Minibinder design notes: molybdopterin synthase sulfur carrier subunit (Chloroflexota)

The target is the molybdopterin synthase sulfur carrier subunit from Chloroflexota; the sequence used may be a single domain of it.

Target sequence: MDDHINLTVEFYGTSRQAADTSQLNIEIPSDNSVLWSDITTTLLEKLPGLAGKVIEVGSGCLVSSYAINLNGRHFINQEKTAFKDGDVLIIVPSMAGG

Starting binder, 80 residues: SLRARVASATTEVGQRIVNVLREARANPNVDSDWYEAQVEKLRVELIAELKAKKTPRGKIDVLNEKYAKLEGLMAEILAN

The two are predicted to dock like this:
Amino acid sequence: MDDHINLTVEFYGTSRQAADTSQLNIEIPSDNSVLWSDITTTLLEKLPGLAGKVIEVGSGCLVSSYAINLNGRHFINQEKTAFKDGDVLIIVPSMAGG
Amino acid sequence: SLRARVASATTEVGQRIVNVLREARANPNVDSDWYEAQVEKLRVELIAELKAKKTPRGKIDVLNEKYAKLEGLMAEILAN
Repeated sequence: MDDHINLTVEFYGTSRQAADTSQLNIEIPSDNSVLWSDITTTLLEKLPGLAGKVIEVGSGCLVSSYAINLNGRHFINQEKTAFKDGDVLIIVPSMAGG
Repeated sequence: SLRARVASATTEVGQRIVNVLREARANPNVDSDWYEAQVEKLRVELIAELKAKKTPRGKIDVLNEKYAKLEGLMAEILAN
């Protein structure tokens, strides 16, 4: 546990209400990168209100009415992303429609 | 293709919304007038771009409908 990756998760809209906070800084033991499943494990531990509302219980998938923007720069498929130290995950209600 | 250009414009709208939301959270002086001005500016710019690319009217109308939902969503987010 000598190396940690520090991430910030920002919550907007109904995800902020479920989290009962506007953001959370998290530390995950790793020496280079972490996966979405590592992040959701920590999020559900610290913010249990996300369970079933923002993060599906069991599967750990992001509820489909949300999207993640990375570092304020682009939307991602979090299931295919390796997150690095200093990354900011911005959870917003999904605007995708077409 | 035209479909790809409309999808790209929708993604750009989403990105600009994220930027507005983060700016609004960071600035305690944001009010509804500032917020509505940002959304209207975005709407005008994207409609003008789509018209310049001769996008069919029906697809422009779909984007306008998404902007109406967006205004409601952003107002709700700012209130919380």

Every structure and every outcome described here was computed, not measured, so all statements about binding are predictions.

The first mutant carried R3P and V20I, both in helix 1 of the binder. Neither R3 nor V20 had a steady contact with the target in the starting design. By the score the mutant was superior to the start, and both substitutions were carried forward. P3 and I20 still made no steady contact with the target. The one gain was elsewhere: the binder's I77, in helix 3, now packed on the target's Y12. The contacts do not show how either substitution would have brought that about.

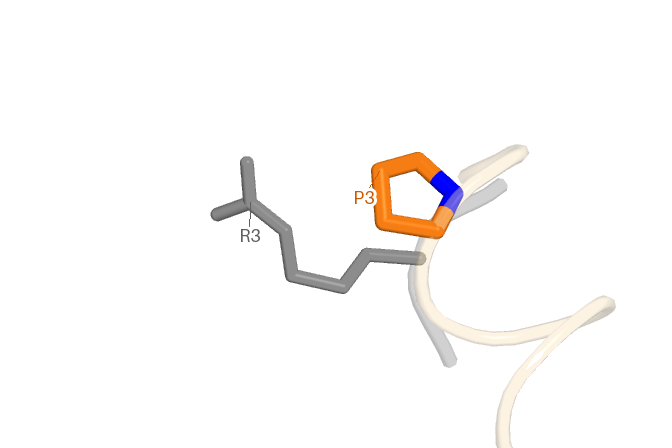
Close-up of R3P, with the old side chain in gray and the new one in orange; target residues would be blue, but none is close enough to be drawn. Dashes in these pictures mark polar contacts in a single prediction; the text goes by what most predictions agree on, which may be fewer bonds.

The next mutant combined R25N in helix 1 with L70D in helix 3. R25 lay against the target's Y12 and S22, and its side chain hydrogen-bonded to the backbone of F11 and S22. L70 packed on the target's M95. Predicted affinity decreased sharply, and the best design so far stayed in place. The model gave no trustworthy placement for this mutant, so its new contacts cannot be read. A likely reason is that asparagine is much shorter than arginine and uncharged, while aspartate put a charge where a greasy side chain had met a methionine. The two effects cannot be separated.

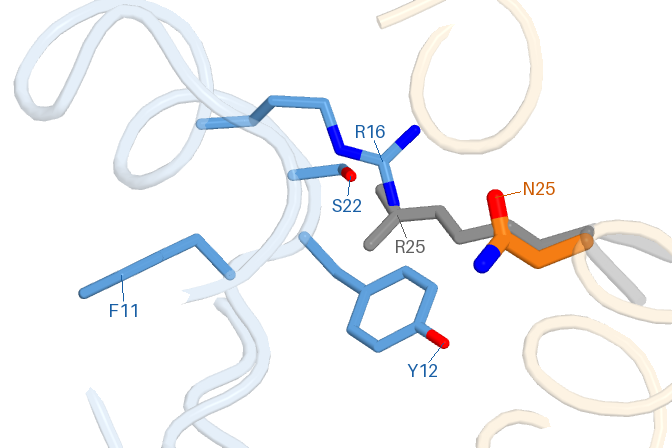
Close-up of R25N, with the target's F11, Y12, R16 and S22.

Four substitutions came together in another mutant: L21W and R22F in helix 1, L70V and I77E in helix 3. In the best design so far, L21 packed on the target's Y12. R22 formed a salt bridge with the target's E10 and also packed on Y12 and I90. L70 touched M95, and I77 touched Y12. The mutant was inferior by a wide margin, and again the binding pose could not be predicted with confidence. Phenylalanine has no charge to offer E10, which probably contributed, but the other three changes may have contributed too.

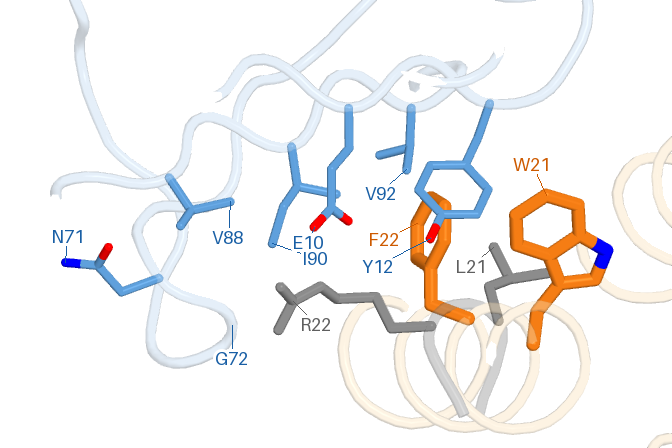
Close-up of R22F and L21W, laid onto the earlier design's pose, with the target's E10, Y12, N71, G72, V88, I90 and V92.

N19D and R25K, both in helix 1, made up the next mutant. N19 sat at the edge of the interface, with only a slight contact to the target's G72. R25 held the F11 and S22 backbone and packed on Y12 and S22, as before. Predicted affinity was lower, though this time the pose remained readable. D19 kept the slight contact with G72. K25 still packed on Y12 and gained a hydrogen bond to the target's Q23, but its bonds to the backbone of F11 and S22 were gone, and the neighboring R22 no longer packed on Y12. Lysine has a single amine in place of arginine's larger, flat charged group, so it probably could not hold as many partners at once.

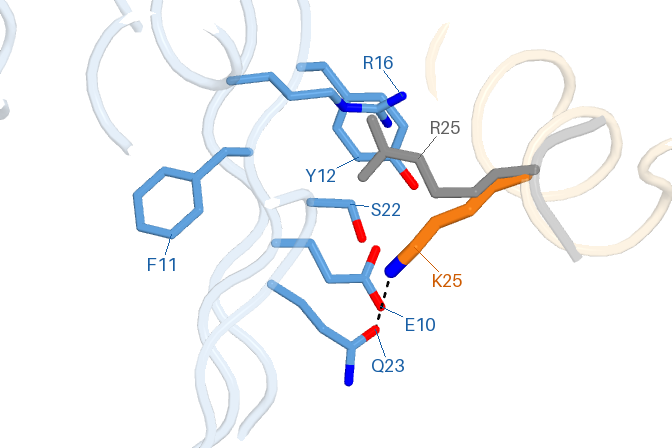
Close-up of R25K, with the target's E10, F11, Y12, R16, S22 and Q23.

R25K appeared again in a mutant with Q15E, R22Y and K69Y. Q15, in helix 1, hydrogen-bonded to the target's N69 and to the backbone of G72 and H74, and packed on R73. R22 and R25 had the roles already described, and K69, in helix 3, only grazed M95. The score fell far below that of the best design so far, with no dependable pose. Tyrosine at position 22 would lose the charge that faced E10, a plausible part of the cost, but four changes at once leave the blame open.

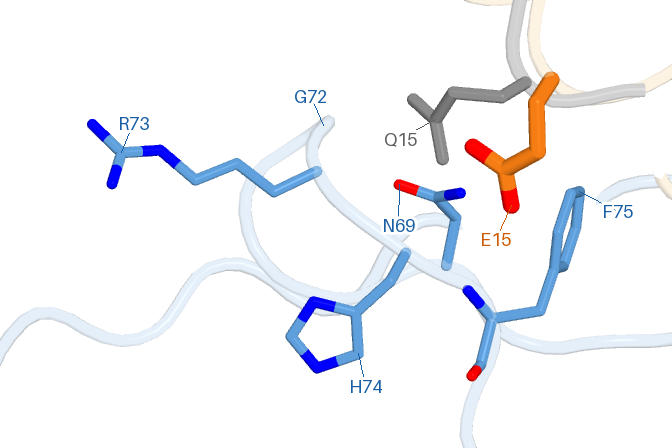
Close-up of Q15E, laid onto the earlier design's pose, with the target's N69, G72, R73, H74 and F75.

Another mutant paired L21Q with R22K, neighbors in helix 1. L21 supplied greasy contact with Y12, and R22 supplied the salt bridge to E10 plus packing on Y12 and I90. Predicted affinity was much lower, and the prediction did not settle on a reliable pose. Lysine keeps the positive charge, so the loss may owe something to the polar glutamine replacing leucine against Y12. The pair does not prove it.

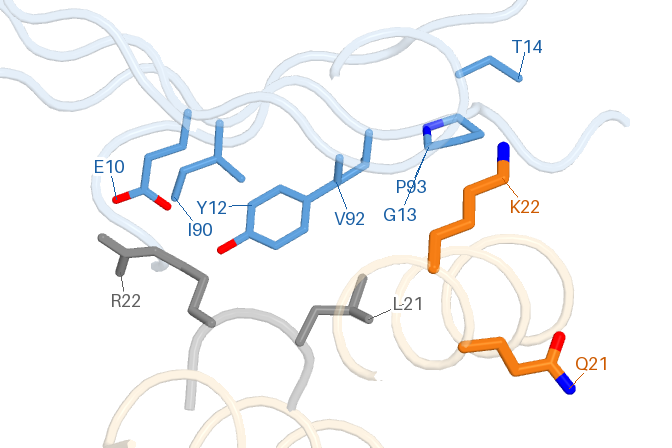
Close-up of R22K and L21Q, laid onto the earlier design's pose, with the target's E10, Y12, G13, T14, I90, V92 and P93.

R22E and R25Q were then combined, changing both interface arginines of helix 1: the one bridged to E10 and the one bonded to the backbone of F11 and S22. The mutant was strongly inferior by the score, and its contacts could not be assigned. Glutamate at position 22 would set a negative charge against the target's own glutamate, and that repulsion is a likely cause, with the lost charge at position 25 possibly adding to it.

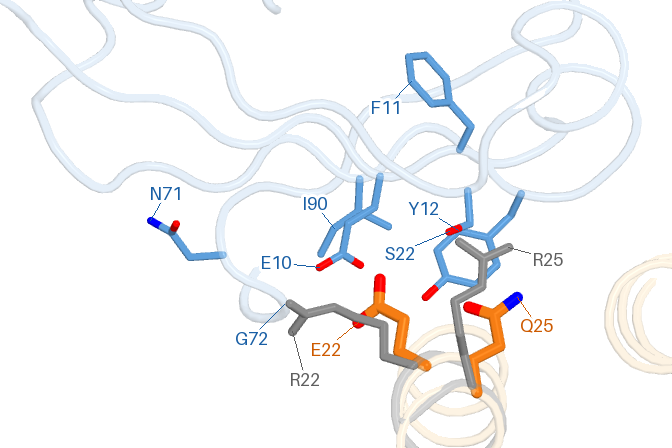
Close-up of R25Q and R22E, laid onto the earlier design's pose, with the target's E10, F11, Y12, S22, N71, G72 and I90.

One mutant brought in larger rings: G14Y, R22H and R25W in helix 1, and I77Y in helix 3. G14 was only marginally in contact with the target's F75, I77 packed on Y12, and the two arginines held their usual partners. Predicted affinity dropped heavily, and no pose could be relied on. Tryptophan is bulky and uncharged, a poor stand-in for an arginine that bonded to the backbone, but any of the four may have done the damage.

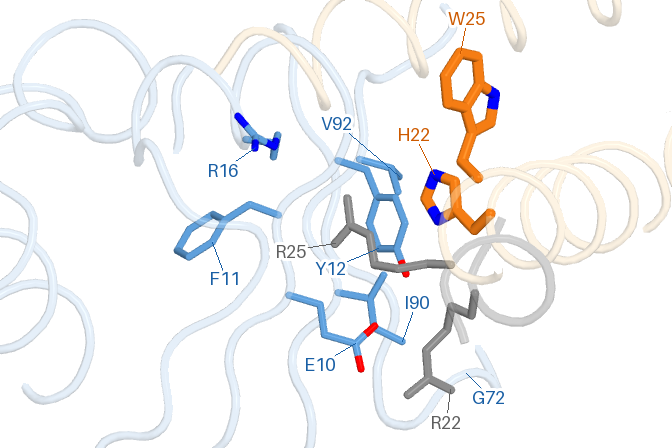
Close-up of R22H and R25W, laid onto the earlier design's pose, with the target's E10, F11, Y12, R16, G72, I90 and V92.

N19L and R22N followed, again in helix 1. N19 was the peripheral residue near G72, and R22 the partner of E10. The result was a far worse score and an uncertain pose. Asparagine is short and neutral, so it could not replace the salt bridge, which is probably part of the explanation. The effect of leucine at position 19 is hidden behind it.

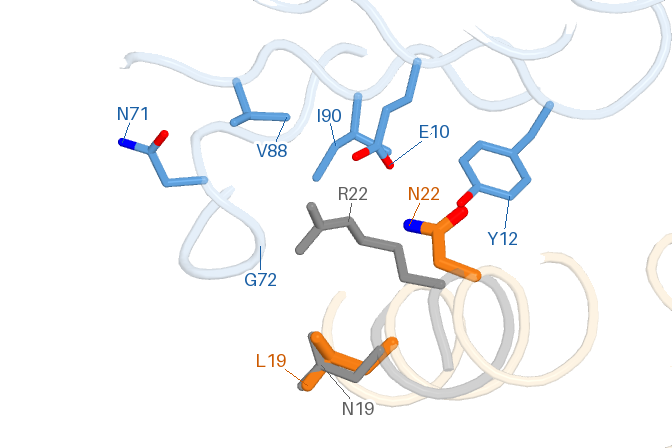
Close-up of R22N and N19L, laid onto the earlier design's pose, with the target's E10, Y12, N71, G72, V88 and I90.

In the mutant with Q15L, V18L, L21I and K69R, most of the changes were between similar greasy residues. V18, in helix 1, packed on the target's N69, F75, I90 and V92. L21 packed on Y12, K69 lay loosely near M95, and Q15 bonded to N69 and to the backbone of G72 and H74. Even so, this mutant was far inferior, and its pose was not resolved. Leucine cannot form hydrogen bonds through its side chain, so Q15L is a reasonable suspect, though not an isolated one.

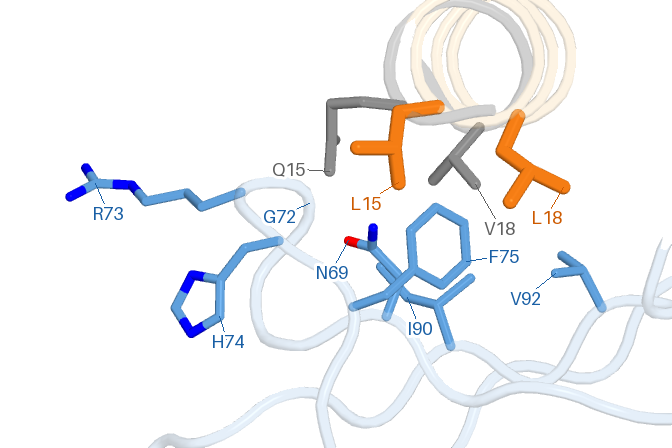
Close-up of Q15L and V18L, laid onto the earlier design's pose, with the target's N69, G72, R73, H74, F75, I90 and V92.

N19A, L21F and R22I in helix 1 were joined by I77Y in helix 3. The old residues touched G72 slightly (N19), Y12 (L21 and I77), and E10, Y12 and I90 (R22). Predicted affinity again decreased greatly, without a confident pose. Isoleucine could still meet I90 but had no charge for E10, which may explain part of the loss.

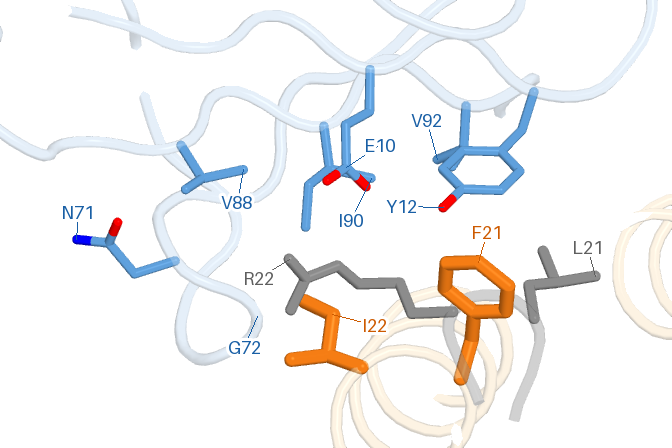
Close-up of R22I and L21F, with the target's E10, Y12, N71, G72, V88, I90 and V92.

Helix 3 alone was changed in the mutant L70P/L73E. L70 packed on the target's M95 and L73 on its P93. Predicted affinity was lower, and neither P70 nor E73 kept a steady contact. The binder's M74 picked up M95, while I77 lost Y12. Proline tends to disrupt a helix, and glutamate is a charged residue facing a greasy patch, so either could have contributed.

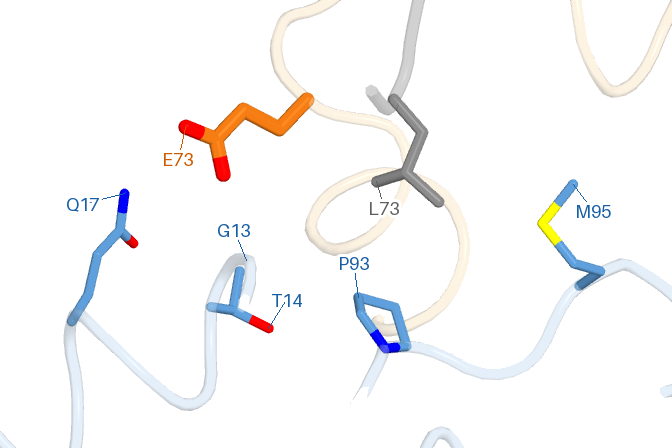
Close-up of L73E, with the target's G13, T14, Q17, P93 and M95.

The mutant N19D/Q38E/V39A/Y67K touched all three helices. N19 made its slight contact with G72; Q38 and V39 in helix 2 and Y67 in helix 3 had no steady contact with the target. Predicted affinity increased by a large margin, and all four substitutions were carried forward. None of the new side chains gained a steady contact of its own, but the pose shifted. In helix 2, E36 now packed on Y12, and R43 packed on P93 and hydrogen-bonded to the backbone of S94. In exchange, Q15 lost its bond to the H74 backbone and I77 its contact with Y12. The new helix 2 contacts may account for the gain, but which substitution moved the binder is unknown.

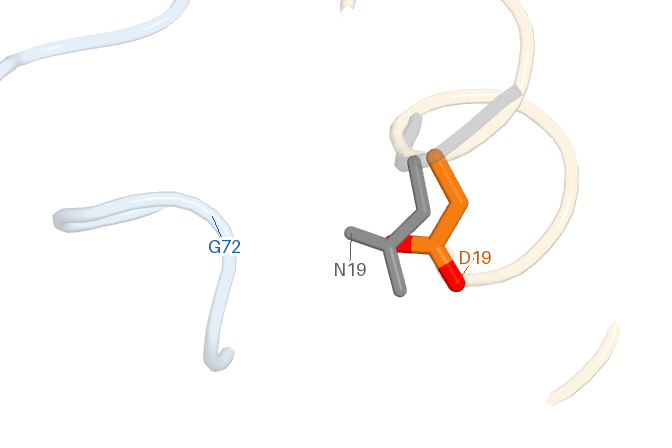
Close-up of N19D, with the target's G72.

R22K returned, now with I47S in helix 2. R22 still bridged to E10 and packed on Y12 and I90, and I47 lay lightly against S94, M95 and G97. By the score this mutant was inferior. K22 kept the salt bridge and the contact with I90 but lost Y12, and S47 kept only a faint touch on M95. Charge alone was apparently not enough; the slimmer lysine and the small, polar serine both covered less of the target.

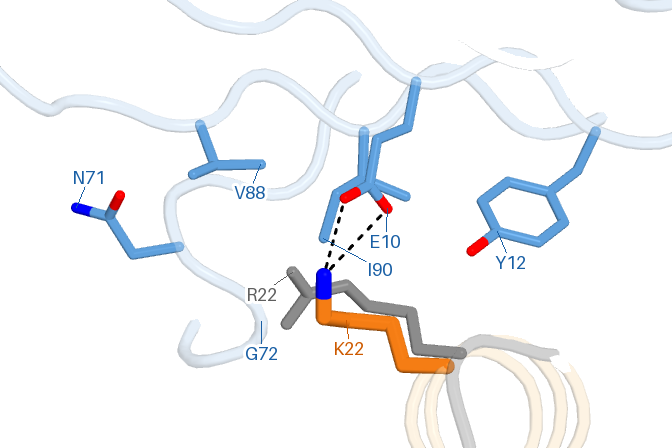
Close-up of R22K, with the target's E10, Y12, N71, G72, V88 and I90.

D19G and R22H were the next pair in helix 1. D19 touched G72 only slightly, and R22 had its contacts with E10, Y12 and I90. Predicted affinity was far lower, and confidence in the pose was lost. Histidine is shorter than arginine and mostly uncharged at neutral pH, so a weakened link to E10 is likely; glycine may also have loosened the helix.

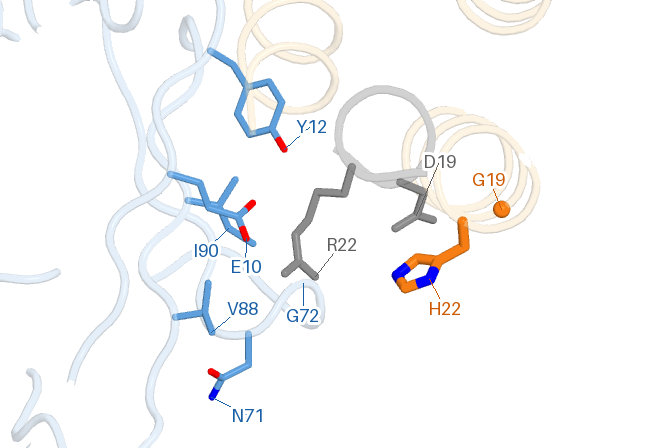
Close-up of R22H and D19G, laid onto the earlier design's pose, with the target's E10, Y12, N71, G72, V88 and I90.

S8A and L21F were also tried together in helix 1. S8 had no steady contact with the target, and L21 packed on Y12. The score was essentially unchanged, so the best design so far was kept. A8 remained out of contact, while F21 packed on both Y12 and V92. An aromatic ring evidently suited this greasy spot, but the extra contact brought no predicted benefit.

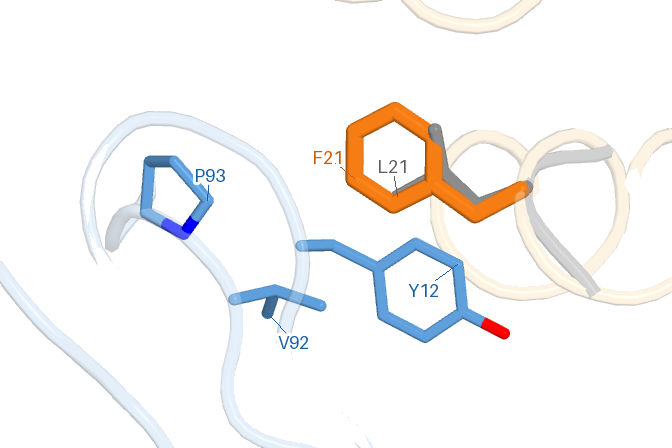
Close-up of L21F, with the target's Y12, V92 and P93.

The overall best was therefore the N19D/Q38E/V39A/Y67K mutant, which also carries R3P and V20I. Its predicted affinity is far higher than that of the starting design, and its modelled interface is confident.

Final binder sequence: SLPARVASATTEVGQRIVDILREARANPNVDSDWYEAEAEKLRVELIAELKAKKTPRGKIDVLNEKKAKLEGLMAEILAN

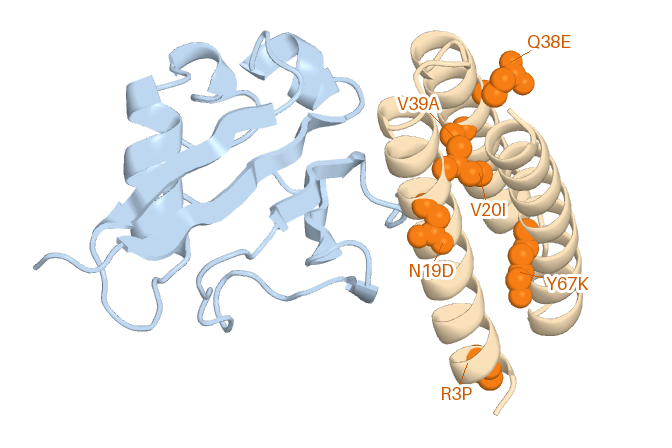
The whole final complex, with the target in pale blue, the binder in pale orange, and the side chains that differ from the start as orange spheres.

What the predictions favor against this target is a helix 1 that combines charge, hydrogen bonding and greasy contact. Position 22 favors arginine, which pairs with the target's E10 while covering Y12 and I90. Lysine can keep the charge but scored lower in both pairings, and every neutral or negative replacement came in a much weaker mutant. Position 25 also favors arginine, for the backbone of F11 and S22, despite the target's R16 nearby; no replacement there scored well, lysine included. Position 15 favors glutamine, which can hydrogen-bond to N69 and the backbone of G72. Position 18 favors valine against F75, I90 and V92, though its only replacement came among several changes. Position 21 needs a greasy side chain for Y12: leucine and phenylalanine scored alike in the final setting, while glutamine appeared only in a poor pair.

Helix 2 completes the final interface, with R43 at P93, M95 and the S94 backbone, L46 on M95, and E36 on Y12. Helix 3 contacts mattered less once the pose had shifted, though polar or helix-breaking changes there had accompanied losses earlier. Things to avoid are a negative charge facing E10, short or neutral replacements for the two arginines, and polar groups against the greasy surface. Nearly all these substitutions were tested in combination, so the lessons for single positions remain inferences. The largest gain came with changes mostly outside the direct contacts, a reason to consider residues that may influence how the binder sits as well as those that touch the target.